The target is a thioredoxin-like fold domain-containing protein from Actinomycetes, and the binder is a nanobody of 124 residues.

Target sequence: MIFRVAERLRPSDDASHLLARPVDPRRDHIAGPVDAPLTMVEYGDYQCDFCLRASGAIDEVRHALGDELRYVWRHAPLEHHHPNAVAAAEASEAAARQGAFFAYGKTLMTDQDRQLPSDIIRRAEELGLDVDQFSDDLASAEVSARVRDDMLDAEAMDITAVPTFYVNGRRLVGPHDAQTLIRQLRATDPRVS

Starting nanobody: QVKLEESGGGSVQTGGSLRLTCAASGRAFIVYSFGWFRQAPGKEREFVSGIGALDGTTGYADSVKGRFTISRDNAKNTVDLQMNSLKPEDTAIYYCAAEDYALFSSSPRSYRYWGQGTQVTVSS

The site spans helical stretches around the target's Arg62, Phe102 and Leu127, strand residues such as Ala31 and Tyr71, and nearby loops. Numbering runs sequentially along each chain rather than following an antibody scheme. All structures and outcomes here are computed, not measured. Every design mutates the nanobody and is compared with the parent, the best design so far.

## Design 1

What does Tyr101His in CDR3 do?

Prediction: The design ranks far lower. The parent's Tyr101 lies against the target's Ala31, Arg62, Tyr71 and Phe102 and hydrogen-bonds to Asp59. With histidine, no reliable binding pose emerges. Its shorter, more polar ring probably fits this partly aromatic pocket less well.

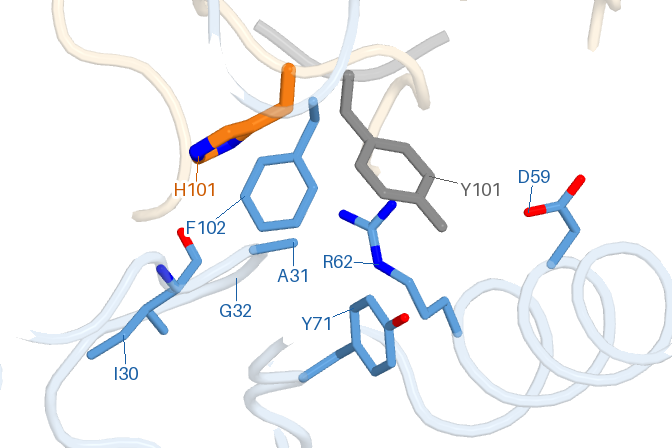
Tyr101His near the target's Asp59, Arg62, Tyr71 and Phe102, with the old side chain gray, the new one orange and target residues blue. Dashes in these pictures mark polar contacts in a single prediction; the text counts only contacts that most of the models share.

## Design 2

How does Asp100Asn in CDR3 fare?

Prediction: It ranks much worse, and the nanobody's placement becomes uncertain. Asp100 rests on the target's Gly99 and Ala100 and hydrogen-bonds to the backbone of Phe101 and Phe102. These lie at the start of a helix, where exposed NH groups welcome a carboxylate, so losing the charge may explain the result.

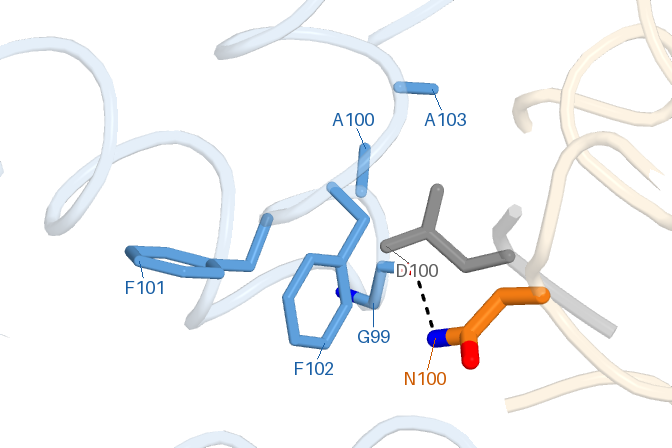
Asp100Asn beside target residues Gly99 to Ala103.

## Design 3

What follows from Asp100Ser at the same position?

Prediction: This design is predicted to bind far more weakly. Serine hydrogen-bonds to the backbone of the target's Gly99 instead of Phe101 and Phe102. The nanobody's Glu99 also loses its salt bridge to target Arg62, and its Tyr101 leaves Ala31 and Tyr71. Aspartate therefore seems to help position its neighbors.

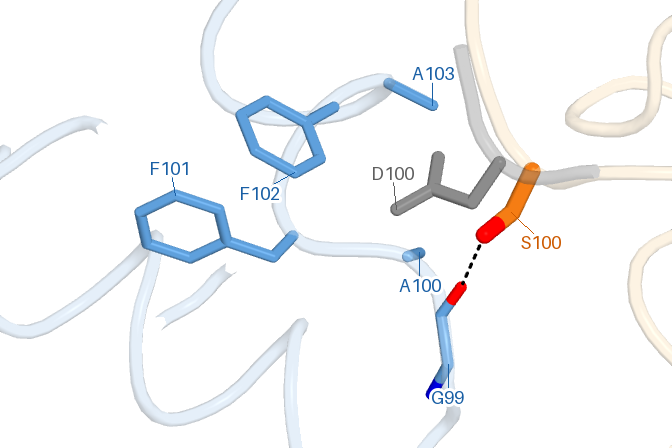
Asp100Ser with the target's Gly99, Phe101 and Phe102.

## Design 4

What happens with Tyr101Lys/Leu103His/Ser110Asn, all in CDR3?

Prediction: The combination comes out far behind, with no dependable pose. In the parent, Leu103 touches the target's Asp59 and Ser110 touches its Gly32. Replacing the ring of Tyr101 with a positive charge near target Arg62 is a plausible cause, but the mutations cannot be judged separately.

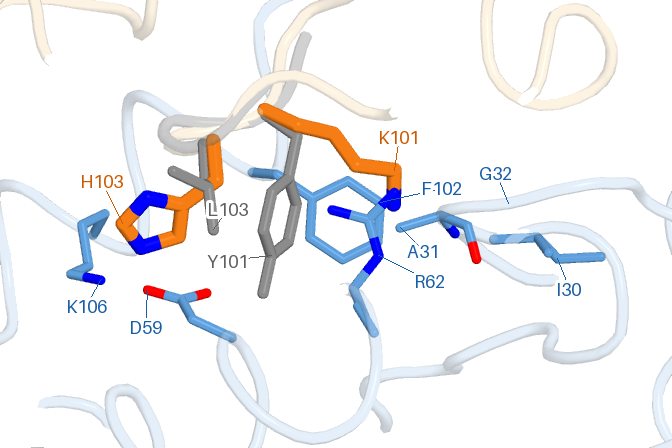
Tyr101Lys and Leu103His, laid onto the parent's pose, near the target's Asp59, Arg62 and Phe102.

## Design 5

Where does Tyr32Asn in CDR1 rank?

Prediction: It ranks lower than the parent. Tyr32 only grazes the target's Gln98 and Gly99, and asparagine makes no lasting contact. The nanobody's Ala28 loses a backbone hydrogen bond with target Gly128, and its Ser110 leaves Gly32, although Ser107 gains a bond to the Asp67 backbone. The ring may help mainly by supporting the binding loops.

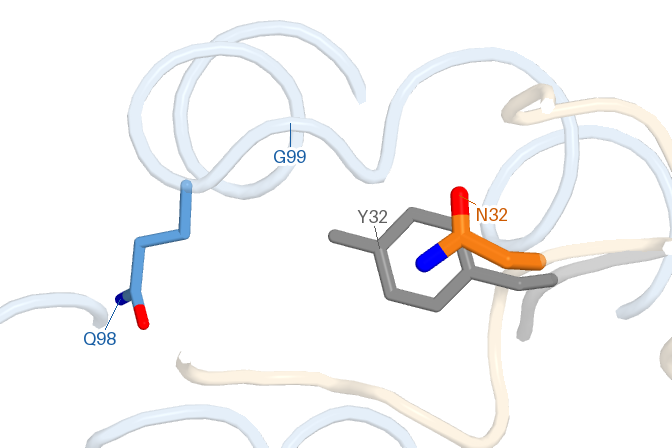
Tyr32Asn next to the target's Gln98 and Gly99.

## Design 6

How does Glu99Gly/Tyr101Phe/Ser107Asp in CDR3 compare?

Prediction: It is predicted to bind much worse and cannot be placed with confidence. Glycine removes the charge that pairs with the target's Arg62, phenylalanine lacks the hydroxyl suited to bonding with Asp59, and position 107 becomes acidic beside target Asp67. Any of these could contribute.

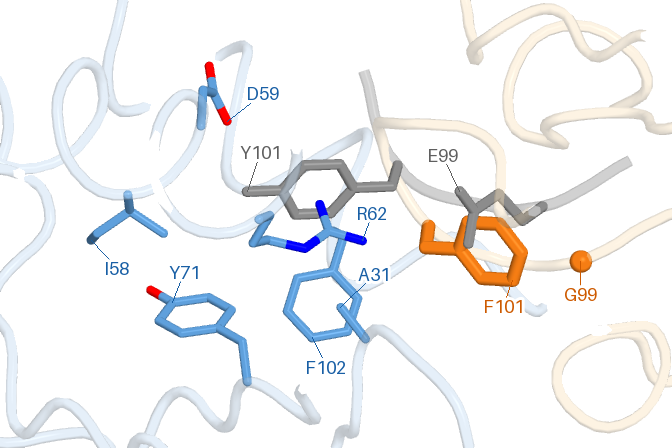
Tyr101Phe and Glu99Gly near the target's Asp59, Arg62 and Tyr71.

## Design 7

What is the effect of Phe104Tyr in CDR3?

Prediction: The design ranks higher and becomes the parent. Neither ring makes a persistent contact with the target. Elsewhere, the nanobody's Ser107 gains a hydrogen bond to the backbone of target Asp67, while Ser110 leaves Gly32. The same shifts occur in design 5, so the contacts do not explain the gain.

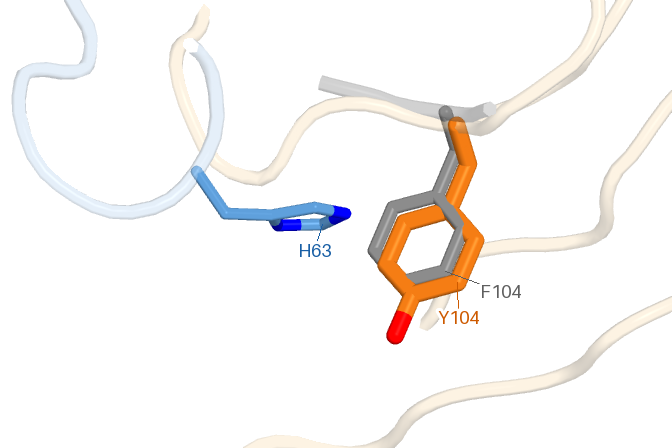
Phe104Tyr with the target's His63.

## Design 8

With Tyr104 in place, how does Tyr101His fare?

Prediction: It falls far behind in the prediction. Tyrosine still fills the pocket by the target's Phe102 and bonds to Asp59 in the parent, whereas histidine again yields no trustworthy pose. The mutation at 104 does not appear to compensate.

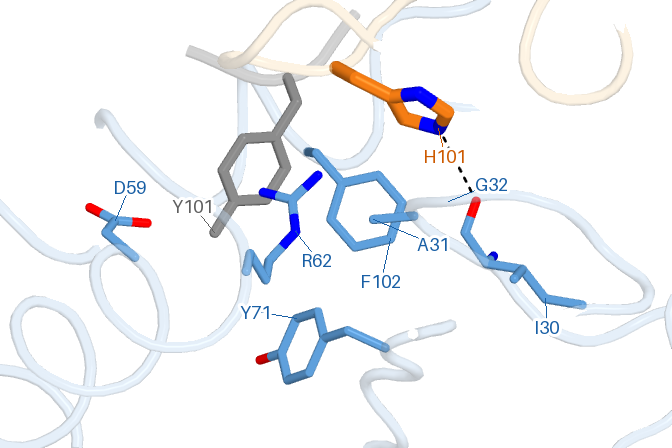
Tyr101His among the target's Ala31, Asp59, Arg62, Tyr71 and Phe102.

## Design 9

What does Arg109Thr in CDR3 do?

Prediction: The result ranks far worse. Arg109 lies against the target's Pro33 and Asp67, bonds to Asp67 through its own backbone and forms a salt bridge with Asp35. Threonine touches Val34 and hydrogen-bonds to Asp35, without the charge pairing. Although Asp100 gains bonds to the target backbone, the nanobody's Ile30, Val31 and Leu54 lose contact with Leu127, Ala100 and Lys106 respectively. The shorter side chain may force the whole nanobody to shift.

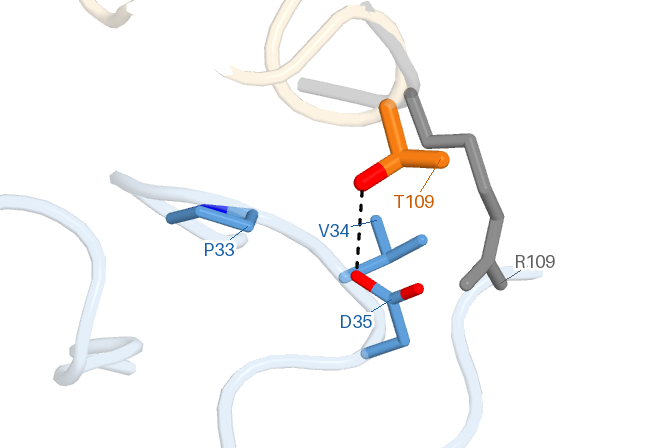
Arg109Thr near the target's Pro33, Val34 and Asp35, with the parent laid onto the new pose.

## Design 10

How does Ser107Gly in CDR3 compare?

Prediction: It is predicted to bind more tightly, so Gly107 joins Tyr104 in the parent. Ser107 touches the target's Gly66 and hydrogen-bonds to Asp67, while glycine only brushes Asp67. The nanobody's Ser110 now takes over the bonding to Asp67, perhaps because glycine lets the loop settle differently.

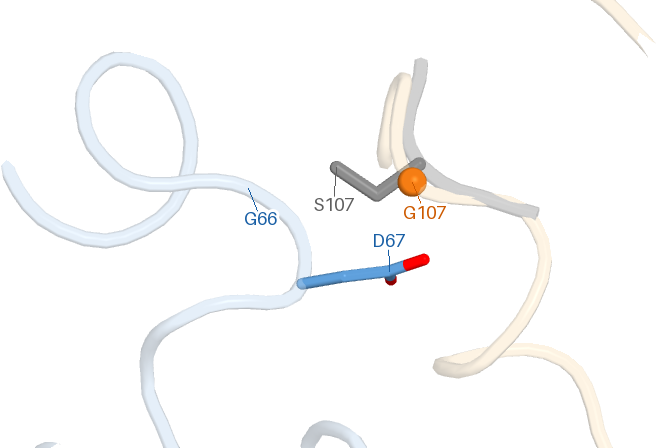
Ser107Gly beside the target's Gly66 and Asp67.

## Design 11

What does Tyr101His do alongside Tyr104 and Gly107?

Prediction: This design ranks much lower. A pose emerges this time, but histidine merely skims the target's Arg62 and Phe102, giving up Ala31, Tyr71 and the bond to Asp59. The nanobody's Arg112 also loses its bond to the backbone of target Gly32. Histidine again appears to fill the pocket poorly.

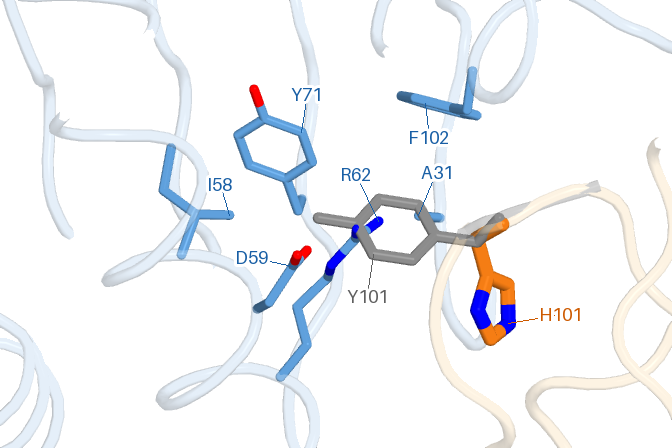
Tyr101His with the target's Asp59, Arg62, Tyr71 and Phe102.

## Design 12

Where does Asp100Asn/Gly107Ser/Arg112Lys in CDR3 rank?

Prediction: The predicted binding is far weaker. Asn100 bonds to the backbone of the target's Gly99 instead of Phe101 and Ala103. The restored Ser107 touches Asp67, but Lys112 fails to keep arginine's bonds to the backbone of Ile30 and Gly32. As in design 3, the salt bridge to target Arg62 disappears. Earlier designs cast suspicion on the mutations at 100 and 107, leaving the cost of lysine unknown.

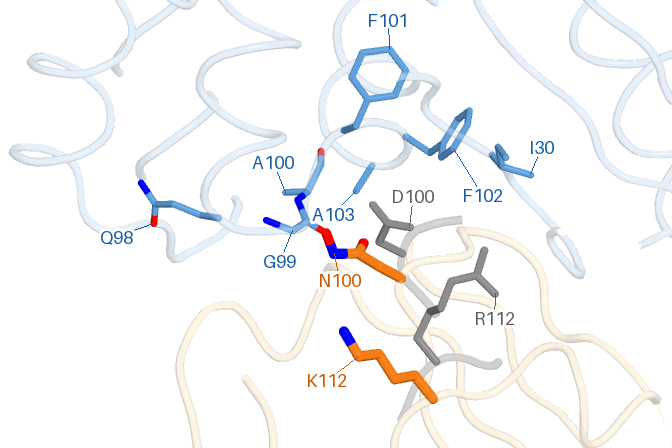
Asp100Asn and Arg112Lys with the target's Ile30 and Gly99 to Ala103.

## Design 13

What happens with Ile30Arg/Leu54Ile/Ser106Leu, in CDR1, CDR2 and CDR3 respectively?

Prediction: The design comes out ahead, and all three mutations carry forward. Arg30 keeps the contact with the target's Leu127, while Ile54 keeps Thr107 but leaves Lys106. Leu106 settles against target His63, which serine hardly reaches. The nanobody's Tyr104 gains a backbone hydrogen bond to His63 and Ser105 bonds to Arg62, though Ser110 loses a bond to Asp67. Better coverage of this helix may explain the gain, but no mutation is tested alone.

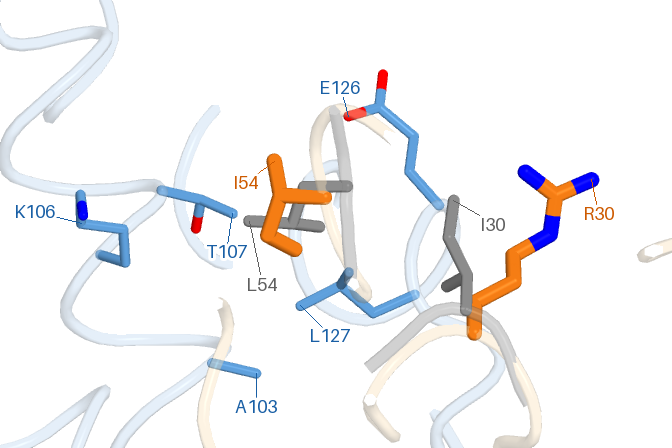
Leu54Ile and Ile30Arg near the target's Lys106, Thr107, Glu126 and Leu127.

## Design 14

How does Val31Trp/Glu99His/Leu103Tyr, spanning CDR1 and CDR3, fare?

Prediction: It ranks far below the parent. Trp31 extends valine's contacts with the target's Ala100 and Leu127 to Gly99, Ala103 and Leu129. However, His99 cannot keep the salt bridge to Arg62, and Tyr103 touches His63 but no longer Asp59. The bonds from the nanobody's Tyr104 and Ser105 vanish too. Losses along the Arg62 helix may outweigh the tryptophan's broader contact.

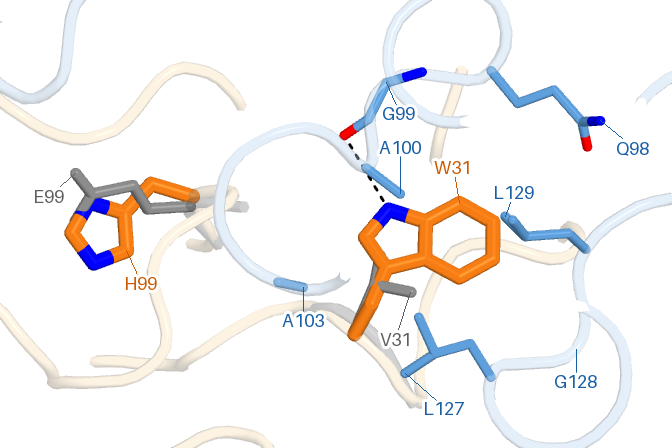
Val31Trp and Glu99His with the target's Gly99, Ala100, Ala103, Leu127 and Leu129.

## Design 15

What follows from Ile54Phe/Glu99Asp/Tyr101Ser, spanning CDR2 and CDR3?

Prediction: The design ranks worse, and the parent stays. Phe54 reaches beyond the target's Thr107 to Ala103, Lys106 and Leu127. Asp99 loses the salt bridge, probably because it is too short. Ser101 keeps Ala31 and hydrogen-bonds to Arg62, but gives up Asp59, Tyr71 and Phe102. These new contacts may soften the loss of tyrosine, although their individual effects are unknown.

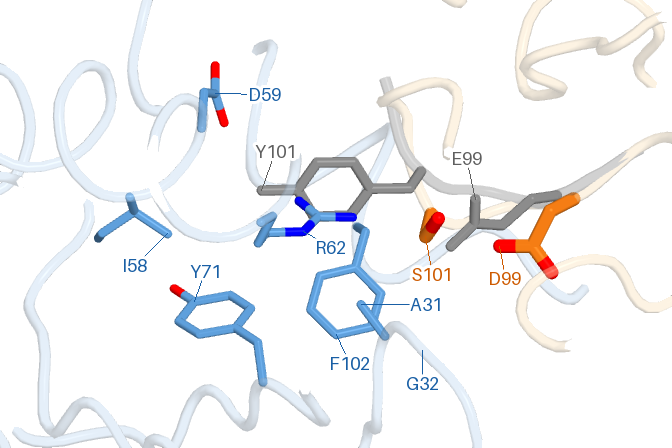
Tyr101Ser and Glu99Asp near the target's Ala31, Asp59, Arg62 and Phe102.

## What the target wants

The best design overall is design 13, which carries Ile30Arg/Leu54Ile/Phe104Tyr/Ser106Leu/Ser107Gly. It ranks far higher than the starting nanobody, and its interface is predicted with confidence.

Final nanobody: QVKLEESGGGSVQTGGSLRLTCAASGRAFRVYSFGWFRQAPGKEREFVSGIGAIDGTTGYADSVKGRFTISRDNAKNTVDLQMNSLKPEDTAIYYCAAEDYALYSLGPRSYRYWGQGTQVTVSS

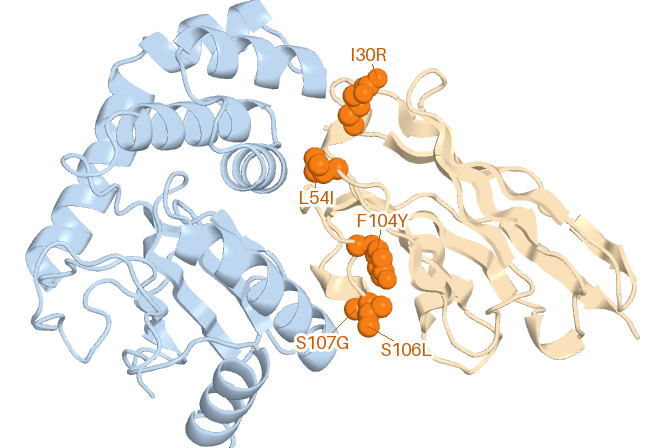
The final complex, with the target pale blue, the nanobody pale orange and side chains that differ from the start as orange spheres.

The predictions favor an interface carried by CDR3. Single mutations give the clearest support to Asp100 at the start of the target's Phe101 helix, Tyr101 in the pocket between Asp59 and Phe102, and a long, positive Arg109 opposite Asp35. They also favor tyrosine at nanobody positions 32 and 104 and glycine at 107, all apparently acting indirectly.

Support is less direct for Glu99 paired with the target's Arg62, Arg112 bonded to the backbone of Ile30 and Gly32, and Leu103 and Leu106 against His63. Around the edge, the nanobody's Arg30, Val31 and Ile54 supply packing against target Leu127, Ala100 and Thr107.

The predictions argue against neutral polar replacements for Asp100, histidine at 101 and threonine at 109. Larger aromatic residues at 31 or 54 add contacts, but do not rescue designs that also disrupt the center of CDR3.